Mutations in a nanobody directed against the growth inhibitor PemK

The target was the growth inhibitor PemK from Bacillaceae, or possibly one domain of it, and the binder was a nanobody (VHH) of 117 residues.

Target sequence: MEPGHIYRLDFPYEFGQGYKNRPVLIIVVNTDYGKAVGLKITGNGDYEFREEIKNSPDSNLTKQSFVQYDRYSYFDNQALTPVGKLSEDDFKNIVHLFLQYHQL

Starting nanobody: QVQLVESGGGLVQSGDSLRLSCTASGRISSFFVVGWYRQAPGKRRELVADIAVGDVTNYADSVKGRFTISRDNTKDTVYLQMNSLKPEDTAVYYCNARYLFGPEQYWGKGTQVTVSS

Folding the sequences together gives this model.
């Protein structure tokens, strides 16, 4: 896995049990612990803390998409083929919002 | 355990430039934020600049436009380019690195920067 890349992963539901396979943006990979941190990507922007992916021609997302930056999940670092990637500008914007929300 | 080693400090005159380096014994790209702090005698340690994943940078107001932080992941090194140095920049400069979560921070031993008038 690589930061700024999008993978299809099982992301846990916010409430209740279970997972949904969906696009997930990887923001950091800790190779020493074999873990990655990912943010949910969704087509629904009507909720708080969802930021539109504005100009990422290599994302390979087929519709208007949003990154939810107030929540994250852990994943095992794996040699997976990405769906696509964010542009540097879009990724920088998401990381900036994440840093602000989590006071990092 | 990761170790951070600073280098590039020294004695310079006002208006001079220095470049500090911070080299990690582990992968610098595994940290969420890597940065530089400084402490002058009798003062609190203060943030100078940091760099997060995606090369998101942050600068203290006192150094904006004069200092530039950068990262080279192939060398596991973060740099602080310090231009137009002033006597008030005199301090010990510390490298700091943090993972996204957990209490663990790593600090270097520091490098002295002294700017004479």
């Amino acid at each position: 896995m690589e930061p700024g890349h999008i993978y299809r992963l099982d992301f846990p539901y916010e409430f209740g049990q279970g997972y949904k396979n969906r696009p997930v943006l990887i923001i950091v990979v800790n190779t020493d612990y074999g873990k990655a941190v990912g943010l949910k990507i969704t087509g629904n922007g009507d909720y708080e803390f969802r930021e539109e992916i504005k100009n990422s021609p290599d994302s390979n997302l087929t519709k208007q998409s949003f990154v939810q930056y107030d929540r994250y999940s852990y994943f095992d670092n794996q040699a997976l083929t990405p769906v696509g990637k964010l542009s540097e500008d879009d990724f920088k914007n998401i990381v900036h919002l994440f840093l602000q929300y989590h006071q990092l | 355990q990761v170790q951070l080693v600073e280098s590039g400090g020294g004695l310079v005159q006002s208006g001079d430039s220095l470049r500090l380096s911070c080299t990690a014994s582990g992968r610098i790209s595994s940290f969420f934020v890597v940065g530089w702090y400084r402490q002058a005698p009798g003062k609190r340690r203060e943030l100078v600049a940091d760099i997060a994943v995606g090369d998101v940078t942050n600068y203290a107001d006192s150094v904006k436009g004069r200092f530039t932080i950068s990262r080279d992941n192939t060398k596991d090194t973060v740099y602080l380019q310090m231009n137009s140095l002033k006597p008030e920049d005199t301090a010990v400069y510390y490298c700091n690195a943090r993972y996204l979560f957990g209490p663990e921070q790593y600090w270097g031993k520091g490098t002295q920067v002294t700017v004479s008038s």

Residues are numbered sequentially along each chain, not by an antibody convention. The site on PemK combined a helical stretch (F91, K92, V95, H96, F98, L99), strand residues (I27 to N30, K35, V37, Y74) and loop residues (T31 to Y33, Y72, L104). All structures and outcomes were computed rather than measured, each effect coming from a comparison of predicted interfaces.

In the starting model, S30 of CDR1 hydrogen-bonded to target T31, while F32 lay against target V28, F98, L99 and L104. V53 and V56 of CDR2 met the target's helix, and Y99, L100 and F101 of CDR3 reached its strands and nearby loop. Each variant was built from and compared with the running best, initially this design. Mutations always refer to the nanobody.

1. The predicted effect of Y99P, in CDR3, on affinity was detrimental. The tyrosine had rested against target N30 and Y33, whereas the variant could not be placed on the target with confidence. Proline removes the aromatic ring and restricts the backbone, and either change may have unsettled the loop.

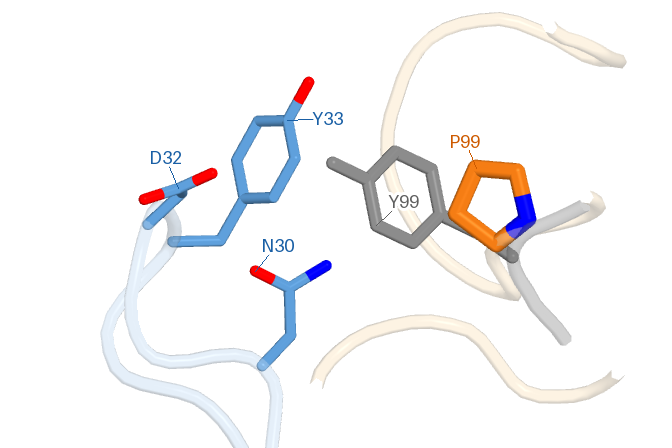
Y99P near target N30, D32 and Y33, with the old side chain in gray, the new one in orange and target residues in blue. Only one of the repeated predictions is pictured each time, with dashes for its possible hydrogen bonds; a bond that most other predictions lack is treated as absent in the text.

2. With F101I in CDR3, affinity was expected to be about unchanged. Isoleucine touched target Y74 as phenylalanine had, suggesting that this contact did not require an aromatic ring. The starting design was retained.

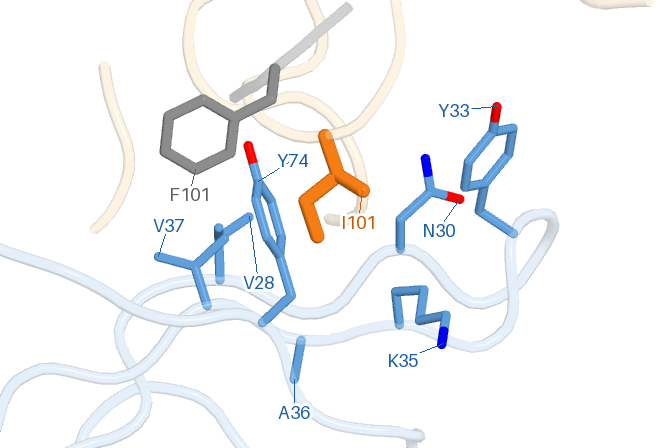
F101I near target N30, K35, V37 and Y74, with the old binder laid onto the new pose.

3. For F32W, in CDR1, predicted binding deteriorated sharply. Phenylalanine had occupied the hydrophobic patch formed by target V28, F98, L99 and L104, but tryptophan yielded no reliable complex. Its larger ring system probably did not fit there.

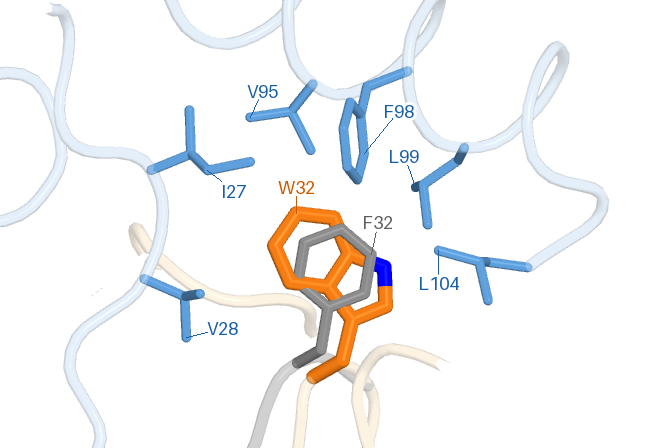
F32W near target V28, F98, L99 and L104.

4. Little effect on affinity was expected from L100I, in CDR3. Both isomers lay against target V37 and F98, so this nonpolar surface apparently accepted either branching pattern. Leucine stayed in the running best.

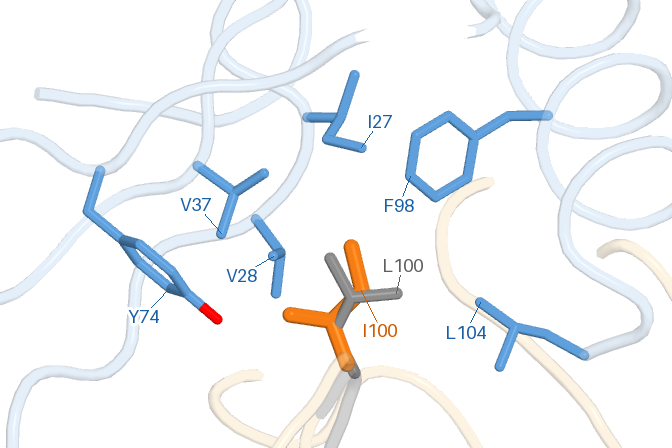
L100I near target V37, Y74 and F98.

5. Once V53W was introduced into CDR2, predicted affinity was far lower. Valine had sat against target V28 and V95, where strand and helix adjoin, and the variant had no dependable binding geometry. Tryptophan was probably too bulky for that space.

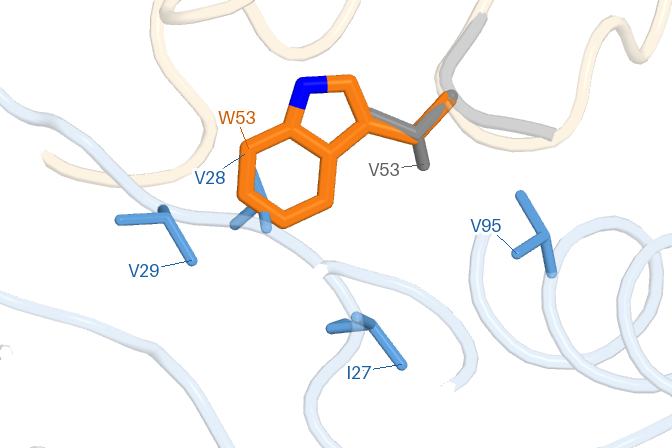
V53W near target I27, V28 and V95, with the variant laid onto the earlier design's pose.

6. With V53I, modelled binding deteriorated severely. Valine's fit against target V28 and V95 again gave way to an uncertain placement. Isoleucine keeps the hydrophobicity and β-branching of valine while adding just one carbon, which suggested very little spare room.

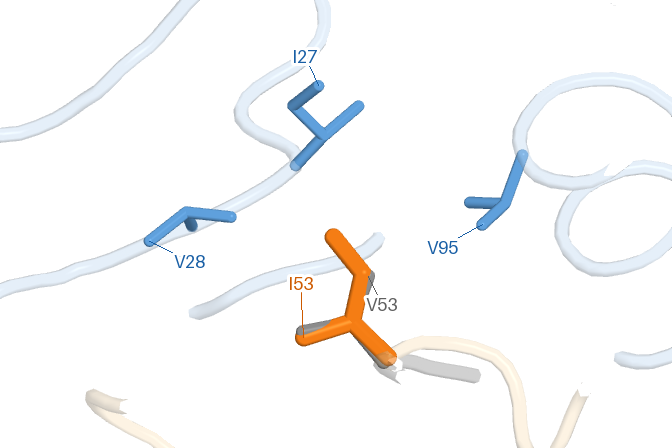
V53I near target I27, V28 and V95.

7. Together, R27K in CDR1 and Y99H in CDR3 had no appreciable predicted effect on affinity. Lysine, like arginine, only grazed target T31. Histidine brushed target N30 and Y33, which tyrosine had met more fully, so close contact there seemed dispensable, although the mutations were not separated. Neither was kept.

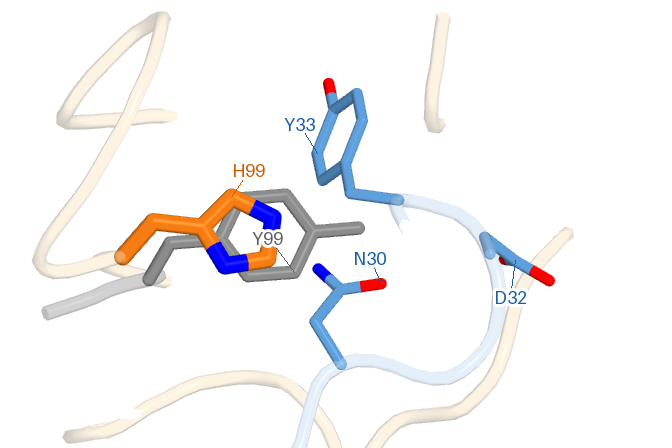
Y99H near target N30, D32 and Y33.

8. With V53H in the sequence, affinity was expected to be much lower. The variant could not be positioned reliably. Histidine brought both bulk and polarity to the place where valine had met target V28 and V95, though size was the feature it shared with the earlier replacements.

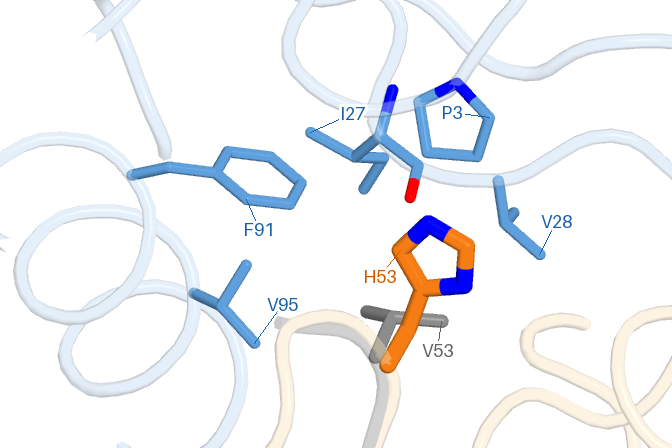
V53H near target V28, F91 and V95, with the variant laid onto the earlier design's pose.

9. For F32L, predicted binding improved. Leucine kept the contacts with target L99 and L104 but gave up those with V28 and F98. Elsewhere, binder L100 gained target Y72, and binder V56 lost target L99. These contacts alone did not explain the gain, although a smaller hydrophobic residue may have let the loops settle more comfortably, in keeping with the result for tryptophan. This variant became the running best.

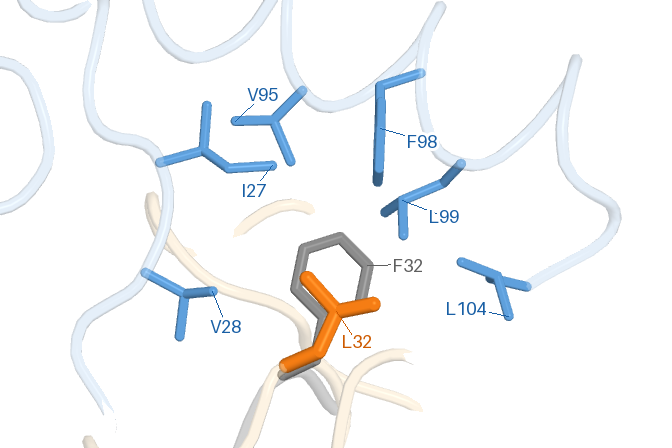
F32L near target V28, F98, L99 and L104.

10. Essentially no effect on affinity was expected from R27T, in CDR1. Arginine had skimmed target T31, and threonine lightly touched T31 and D32. Neither length nor positive charge appeared important at this peripheral position, and arginine was retained.

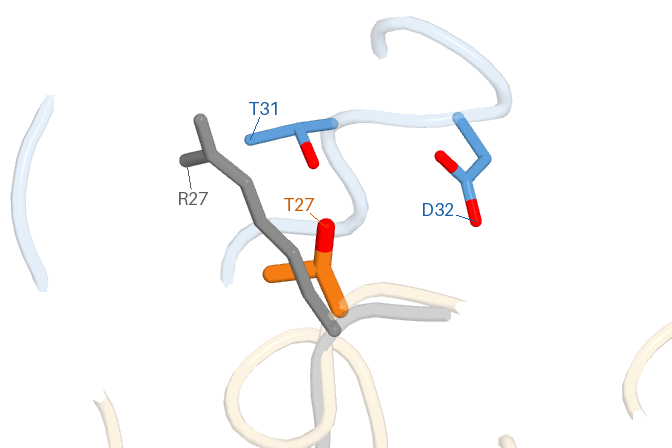
R27T near target T31 and D32.

11. Once G54L in CDR2 and L100V in CDR3 were introduced together, predicted affinity was far lower. Glycine had lain just within reach of target F91 and K92, and binder L100 had contacted target V37, Y72 and F98. No trustworthy complex emerged for the variant. A new side chain at 54 could have crowded the helix or strained the loop, and valine at 100 could have been too short, but the two causes could not be distinguished.

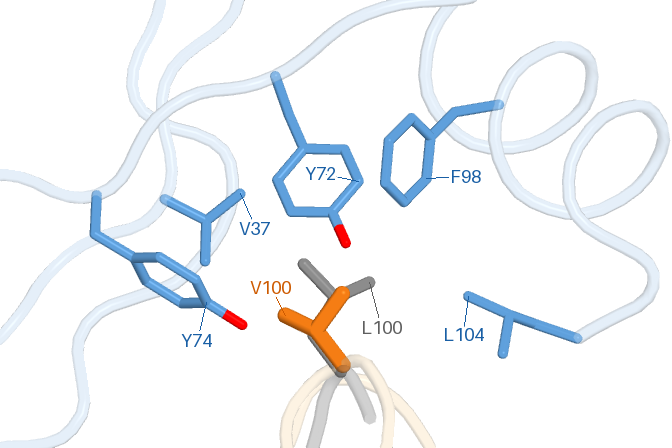
L100V near target V37, Y72 and F98.

12. With V53L in CDR2 and R98S in CDR3, modelled binding deteriorated greatly. Valine had nestled against target V28 and V95, whereas arginine had only grazed target L104, and the variant's placement was uncertain. The earlier results at 53 made leucine the likelier cause, but a contribution from R98S could not be excluded.

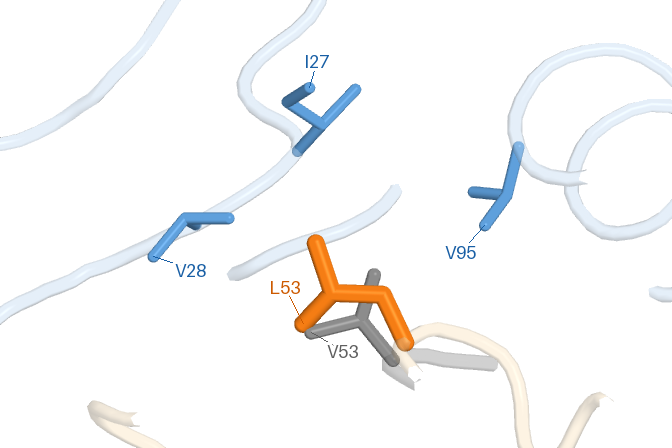
V53L near target I27, V28 and V95.

13. The predicted effect of Y106V, in CDR3, on affinity was negligible. Neither residue made persistent contact with the target, which plausibly explained the indifference. The running best remained the F32L design.

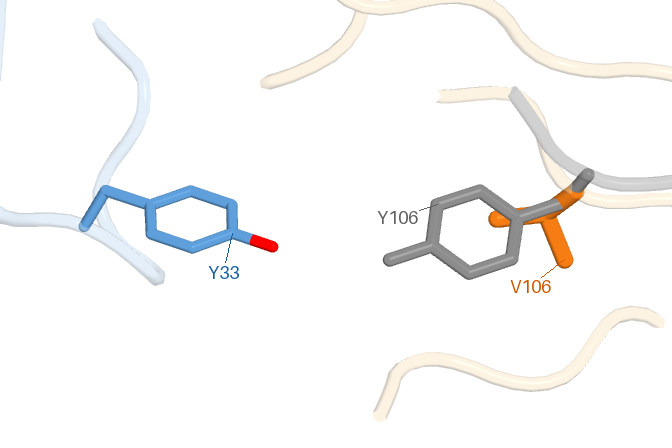
Y106V, shown with target Y33.

14. With S30N in CDR1 and F101I in CDR3, affinity was expected to be higher. The new asparagine preserved serine's hydrogen bonds to target T31, including its backbone, and added one to target N30, as suits an amide able to both donate and accept. Where phenylalanine had met only target Y74, isoleucine also reached N30, Y33, K35, A36 and V37, and its backbone hydrogen-bonded to target N30. Binder L100 gained target V28, and binder P103 gained target Y33. F101I had been neutral alone, but that was before F32L, and S30N was never tested separately, so the credit belonged to the pair. Both were carried forward.

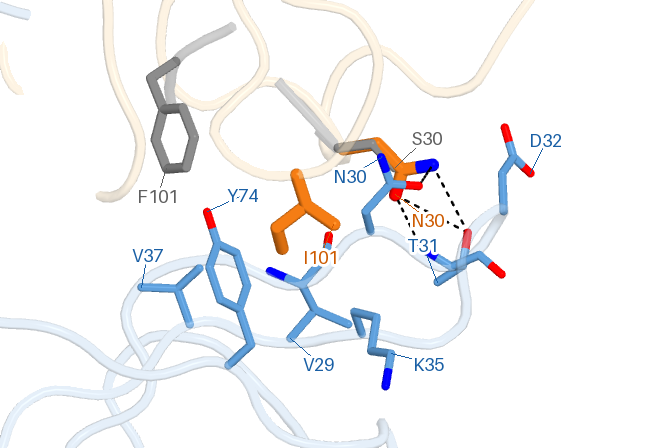
F101I and S30N near target N30, T31, K35 and Y74, with the old binder laid onto the new pose.

15. For I101T, predicted binding improved. Threonine stayed against target N30 and K35 while relinquishing Y33, A36, V37 and Y74, and a side-chain hydrogen bond to target N30 replaced the backbone one. Binder E104 formed a hydrogen bond to target Y33 as binder P103 lost contact with it. A small hydroxyl-bearing residue apparently suited these polar neighbours better than broader hydrophobic contact did. This variant became the running best.

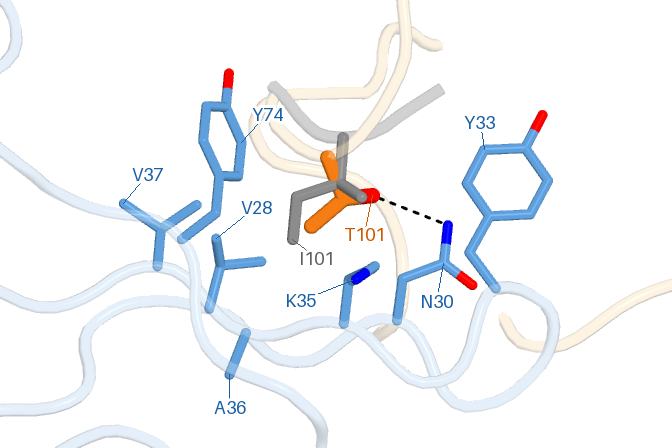
I101T near target N30, Y33, K35 and Y74.

16. The combined effect of D55G in CDR2 and T101I in CDR3 on predicted affinity was detrimental. Position 55 only brushed target K92, before and after. Isoleucine regained target A36, V37 and Y74, and binder P103 returned to target Y33, but the bond from 101 to target N30 reverted to the backbone. Hydrogen bonds from binder E104 to target Y33 and from the backbone of binder L100 to target Y74 were also lost. Removing threonine could account for the decline, given the preceding variant, leaving the role of D55G unresolved. Neither mutation was kept.

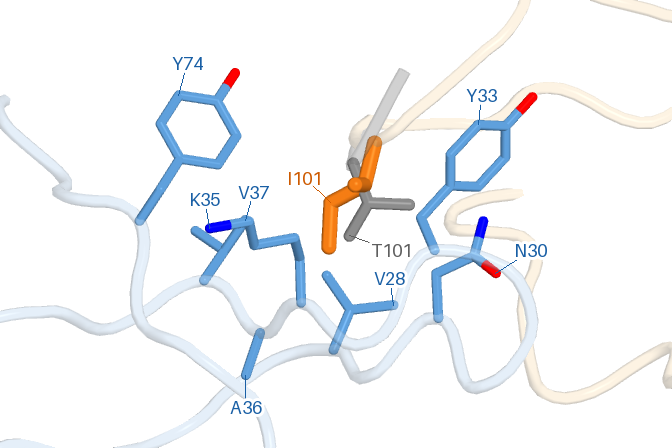
T101I near target N30, K35, V37 and Y74.

The best design overall was variant 15, which carried S30N, F32L and F101T relative to the start. Its interface was modelled with confidence, and its predicted binding was far better than that of the starting nanobody.

Final nanobody: QVQLVESGGGLVQSGDSLRLSCTASGRISNFLVVGWYRQAPGKRRELVADIAVGDVTNYADSVKGRFTISRDNTKDTVYLQMNSLKPEDTAVYYCNARYLTGPEQYWGKGTQVTVSS

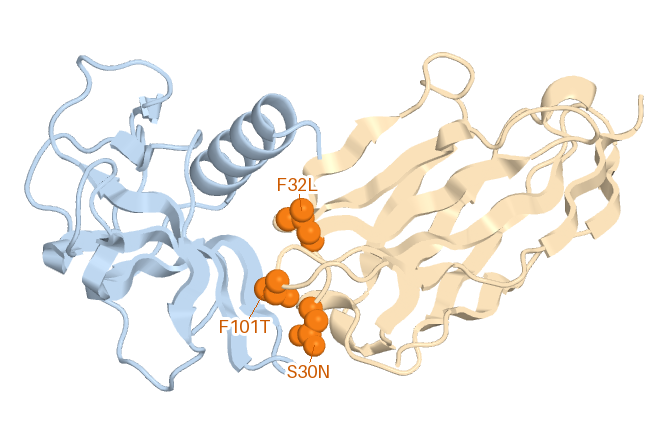
The whole final complex, with the target in pale blue, the binder in pale orange and the side chains that differ from the start as orange spheres.

The predictions favored modestly sized hydrophobic residues against the nonpolar part of PemK. These were valine at binder position 53 against target V28 and V95, leucine at 32 against target L99 and L104, and leucine at 100 against target V37, Y72 and F98, where isoleucine had also been tolerated. Binder V56 added contact along the helix but was never varied.

At the polar edge, the predictions favored hydrogen-bonding side chains: threonine at binder position 101 for target N30 and, on the evidence of a paired change, asparagine at 30 for target N30 and T31. Binder Y99 and E104 engaged target Y33. Binder positions 27 and 106 tolerated the substitutions tried, although R27 hydrogen-bonded to target T31 in the final model. The changes disfavored were tryptophan at 32, proline at 99, G54L combined with L100V, and every residue larger than valine that was tried at 53.